# Fitting a nanobody to a thioredoxin domain

How do you cover an exposed hydrophobic patch while satisfying the charges and backbone groups around it? That is the problem at this site on a thioredoxin domain-containing protein from Haloarculaceae.

Target sequence: MDTKTEHSVQTVETRDELDDVLATADRVLVMVRTTGCTICKSMEPILDIAAKATDATVVVFNPKHDLDAVEAFDVRSVPTFLLFADGDLIHRRADGFVPAEELIEFTESGSESDV

Starting nanobody: EVQLVESGGGVVQPGGSLRLSCAASGFTFDNVVLYWYRQAAGIERELIASIYDDGYAYYVDSVKGRFTISRDNSENTMYLQMNSLRAEDTGLYYCAALRLYPESSDVRAYWGQGTLVTVSS

Numbering runs sequentially along each chain, with no antibody scheme. All structures and outcomes here are a model's predictions, not laboratory measurements.

Initially, binder Y35, Y37, L98, A109 and W111 surround target L67, while binder Y52 and Y58 meet target H65. The nanobody's CDR3 loop pairs its backbone with target R76 and V78. Each trial modifies the parent, the best design so far, and only a higher-ranking variant takes its place.

## Trial 1

What does S105G + A109T do in CDR3?

Prediction: The pair ranks higher and is carried forward. Binder G105 keeps the backbone hydrogen bond to target V78. Binder T109 still touches target L67 and now hydrogen-bonds to target E71, where alanine only packed. The hydroxyl may help, but neither replacement is tested alone.

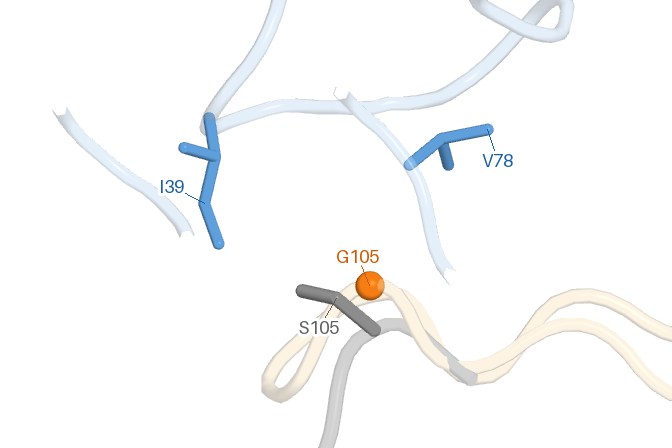
S105G is shown with the old residue gray, the new one orange, and target I39 and V78 blue. Only one of the repeated predictions is pictured each time, with dashes for its possible hydrogen bonds; the description keeps to bonds found in a majority of the models.

## Trial 2

How does L98V + S104F fare in the same loop?

Prediction: It scores far below the parent. Binder L98 had rested against target L67, and binder S104 had grazed target I39 and V78. The model cannot place the variant reliably, so the cause stays open.

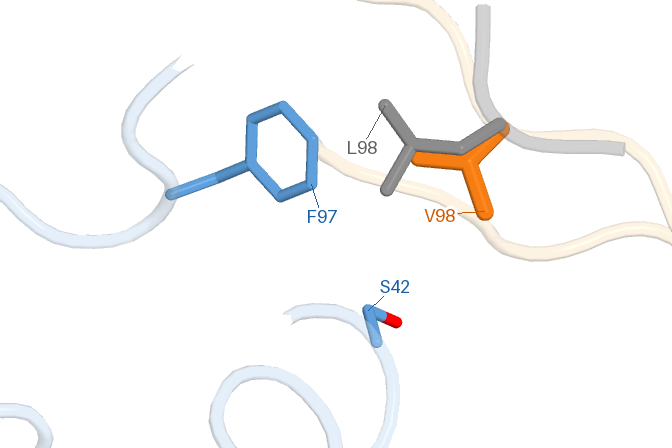
L98V appears with target S42 and F97, the parent overlaid on the new pose.

## Trial 3

What follows from Y58H + V107T, in CDR2 and CDR3?

Prediction: Binding is predicted to weaken sharply. Binder H58 still meets target H65, but binder Y52 shifts from that histidine to target T35. Binder T107 gains a hydrogen bond to the target V75 backbone and loses packing against S77. Polarity may suit this spot poorly, though either replacement could be responsible.

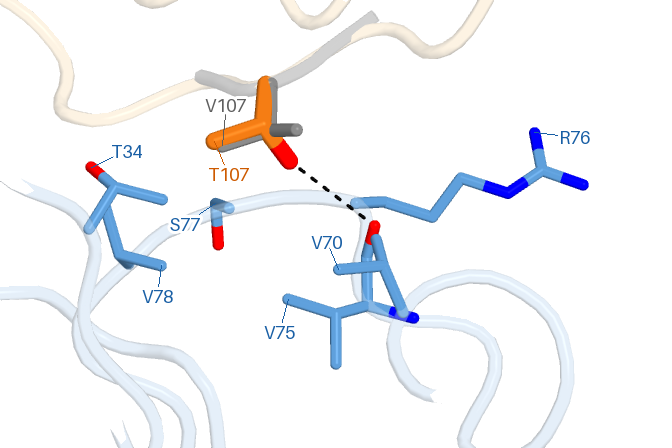
V107T is shown beside target V75, R76, S77 and V78.

## Trial 4

What if two hydrophobic CDR3 residues turn polar, with L98T + V107Q?

Prediction: The design is much less likely to bind, by the model. The original side chains covered target L67, S77 and V78, and no dependable arrangement emerges without them. Lost hydrophobic burial is a plausible reason.

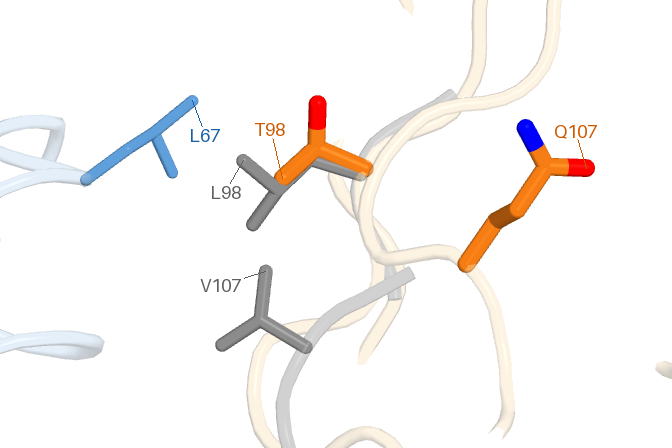
L98T + V107Q appears with target L67, the parent overlaid on the new pose.

## Trial 5

Does the extra carbon of V107L matter?

Prediction: It ranks about level with the parent, which stays. Leucine keeps the backbone bond to target R76 and the contact with V78, while trading target S77 for T34, apparently an even exchange.

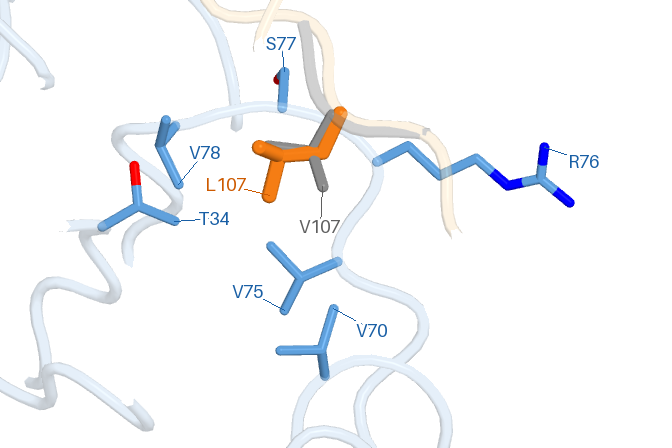
V107L is drawn with target T34, R76, S77 and V78.

## Trial 6

What does Y56D do in CDR2?

Prediction: It is predicted to boost binding and joins the parent. The tyrosine had no persistent target contact, whereas aspartate lies just within reach of target K64. Attraction between their opposite charges may explain the gain.

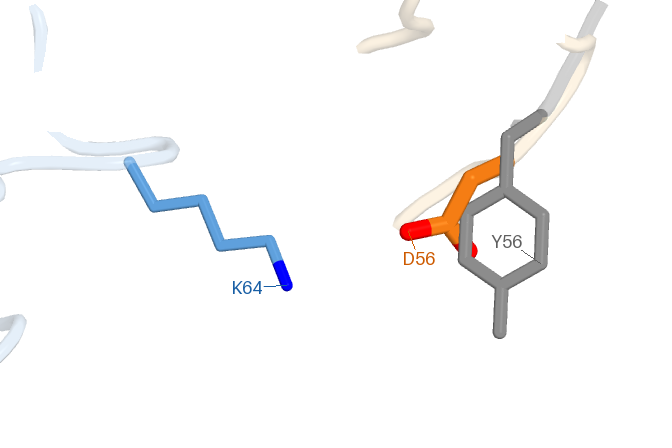
Y56D is shown with target K64.

## Trial 7

How about a longer acid in CDR3, D106E?

Prediction: The ranking is essentially unchanged, so binder D106 stays. Either acid only brushes target R76 and S77, and the added reach finds no new partner.

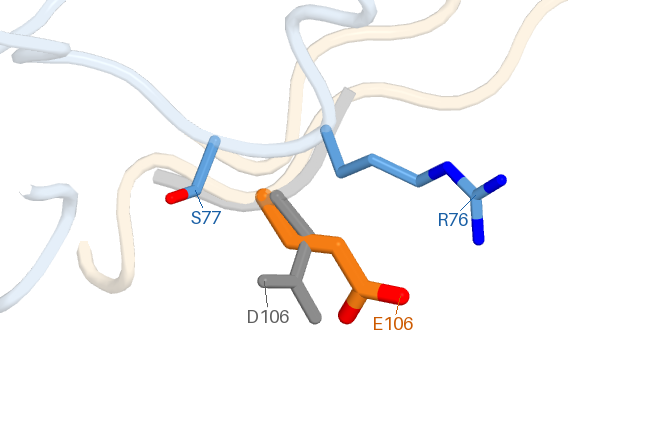
D106E appears beside target R76 and S77.

## Trial 8

Where does Y58A + S104T land?

Prediction: It scores below the parent. Binder A58 still contacts target H65, and binder T104 skims target V78 as well as I39. Elsewhere, binder L98 loses target V70. That lost packing may matter, but cannot be assigned to either replacement.

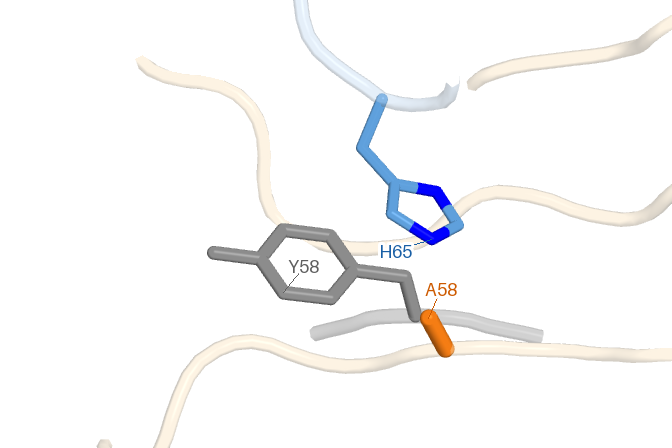
Y58A is drawn with target H65.

## Trial 9

What happens when Y52A + Y58A removes two CDR2 rings?

Prediction: The variant ranks higher and becomes the parent. Binder A52 still touches target K64 but gives up the hydrogen bond to its backbone and the contacts with target T35 and H65. Binder A58 stays against H65, while binder T109 loses target L67 and E71.

In return, binder D56 packs against target K64 and hydrogen-bonds to H65. Smaller neighbors may let the aspartate settle in. Y58A also featured in trial 8, so its context seems to matter.

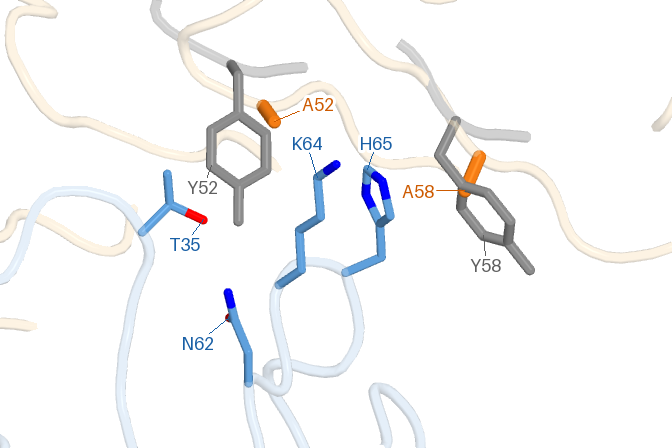
Y52A + Y58A is shown with target T35, N62, K64 and H65.

## Trial 10

What is the effect of an acid in CDR1, Y35E?

Prediction: It is predicted to diminish binding greatly. Binder Y35 had hydrogen-bonded to the target K64 backbone and lain against H65 and L67. With glutamate, the docking becomes uncertain. A charged, flexible chain probably cannot do the work of the ring and its hydroxyl.

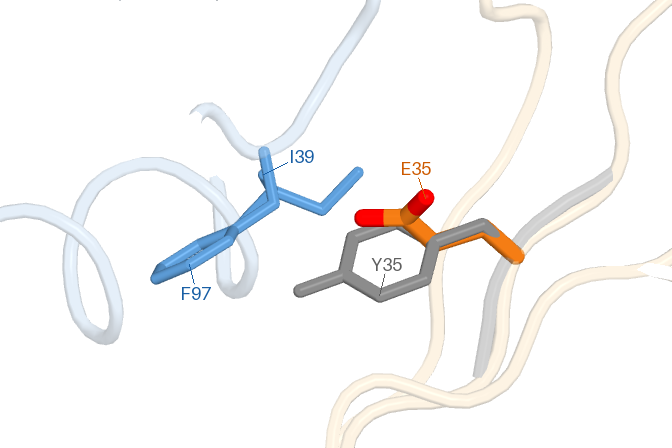
Y35E appears with target I39 and F97, the parent overlaid on the new pose.

## Trial 11

How does A58Q + L98V compare?

Prediction: It scores about the same and is not kept. Binder Q58 maintains contact with target H65, and binder V98 holds target L67 but loses V70. A new salt bridge from binder D54 to target K64 may compensate. Tolerance of valine here casts suspicion on S104F in trial 2, although the parents differ.

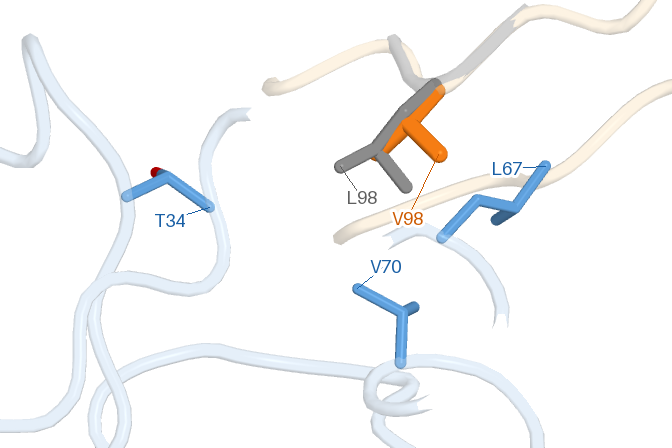
L98V is drawn with target T34, L67 and V70.

## Trial 12

What comes of V33N + V107L, in CDR1 and CDR3?

Prediction: This design is more likely to bind, by the model, and is the new parent. Binder N33, like valine, only grazes target K64. Binder L107 adds packing against target V75 and R76 to that against S77 and V78.

Binder D54 gains a salt bridge to target K64 and binder T109 regains target L67, while binder W111 stops packing against target E71. Broader coverage by leucine may help, but V107L alone was neutral in an earlier parent, so credit belongs to the pair.

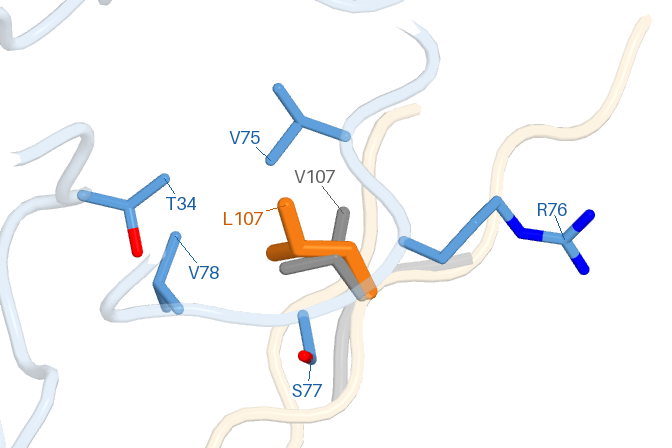
V107L is shown alongside target V75, R76, S77 and V78.

## Trial 13

What does A96Y + S104D do in CDR3?

Prediction: It ranks far lower. Binder Y96 presses on target L67, which alanine hardly reached, but binder Y35 loses target H65 and binder Y37 loses its packing and hydrogen bond with target D68. The added ring may crowd those tyrosines. Binder D104 remains marginal to target I39 and V78, though its charge could also cost something.

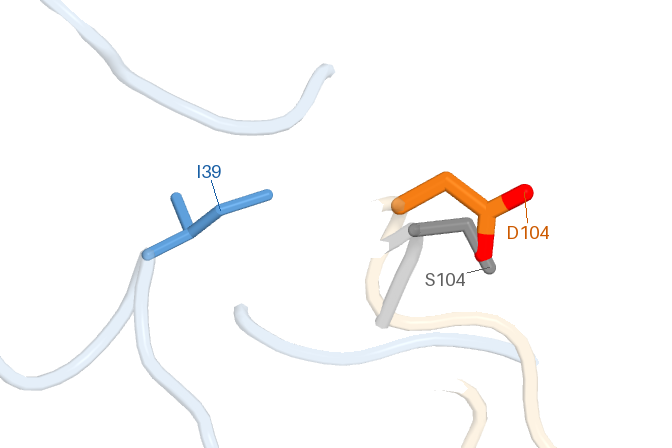
S104D appears with target I39.

## Trial 14

And L100H + L107I, also in CDR3?

Prediction: It ranks roughly even, and the parent stays. Binder position 100 moves from target G36 and C37 to T34. Binder I107 keeps target R76 and gains T34, but drops V75, S77 and V78. Binder D56 and T109 also lose packing. The contacts do not explain why these losses are tolerated.

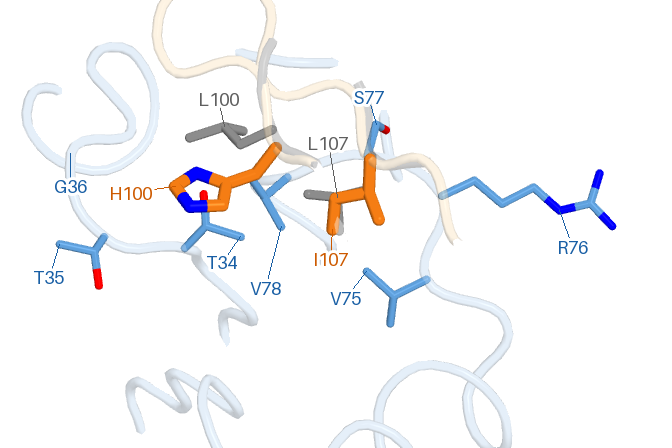
L100H + L107I is drawn with target T34, G36, R76 and V78.

## Trial 15

How does the site respond to L107H?

Prediction: The replacement is predicted to weaken binding. Histidine adds a hydrogen bond to the target V75 backbone but leaves V78. Binder L100 loses target G36 and C37, and binder P102 loses its backbone bond to target T38. As with threonine, a new polar bond seems not to repay lost packing.

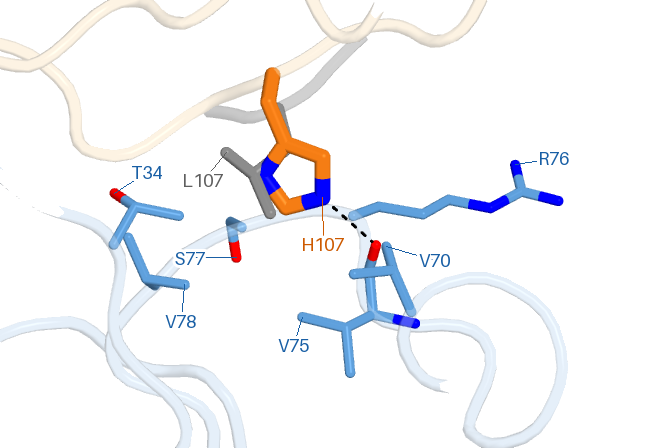
L107H is shown with target V75, R76, S77 and V78.

## Trial 16

What results from S50H + L98Y, in CDR2 and CDR3?

Prediction: The pair scores far below the parent. Binder S50 had hydrogen-bonded to target H65, and binder L98 had covered target L67 and V70. The model finds no trustworthy fit, perhaps because one or both rings lack room.

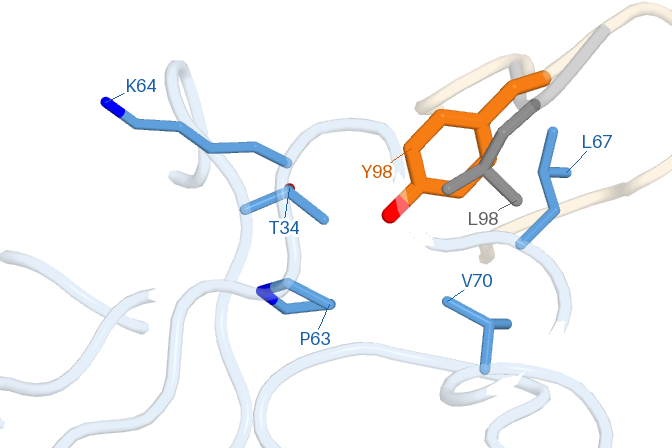
L98Y appears with target P63, K64, L67 and V70.

## Trial 17

Where does N33G + L107F rank?

Prediction: It ranks much lower. Binder G33 loses a faint contact with target K64. Binder F107 keeps leucine's partners and adds target V70, yet the backbone bond from binder P102 to target T38 disappears. The ring may displace CDR3, or glycine may loosen CDR1.

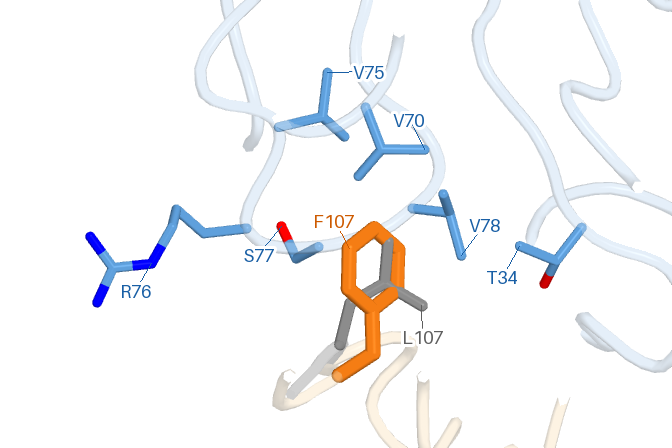
L107F is drawn with target V70, V75, R76, S77 and V78.

## What this target asks of a binder

The best design comes from trial 12 and carries V33N + Y52A + Y56D + Y58A + S105G + V107L + A109T. It ranks far above the start, with a confidently predicted interface.

Final nanobody: EVQLVESGGGVVQPGGSLRLSCAASGFTFDNVNLYWYRQAAGIERELIASIADDGDAAYVDSVKGRFTISRDNSENTMYLQMNSLRAEDTGLYYCAALRLYPESGDLRTYWGQGTLVTVSS

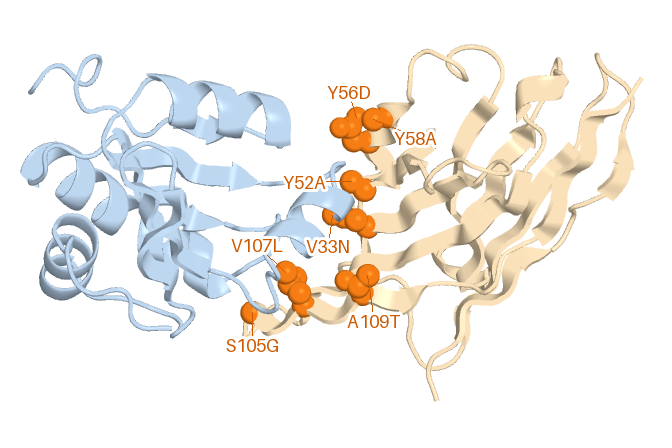
The final complex shows the target in pale blue and the binder in pale orange, with changed side chains as orange spheres.

Around target L67, the predictions favor binder Y35 and Y37 with an aliphatic residue at 98, while binder W111 hydrogen-bonds to target E71. Facing target K64 and H65, they favor aspartate at binder 56, supported by D54 and S50, with alanines at 52 and 58 together. Glutamine at 58 also appears tolerable.

In CDR3, the predictions favor backbone bonds from binder 102, 105 and 107 to target T38, V78 and R76, respectively, and a medium-sized aliphatic side chain at 107. They disfavor an acid at binder 35 and polar residues at 107. New rings at binder 50, 96, 98 or 104, and phenylalanine at 107, also look risky, though that evidence comes only from paired replacements.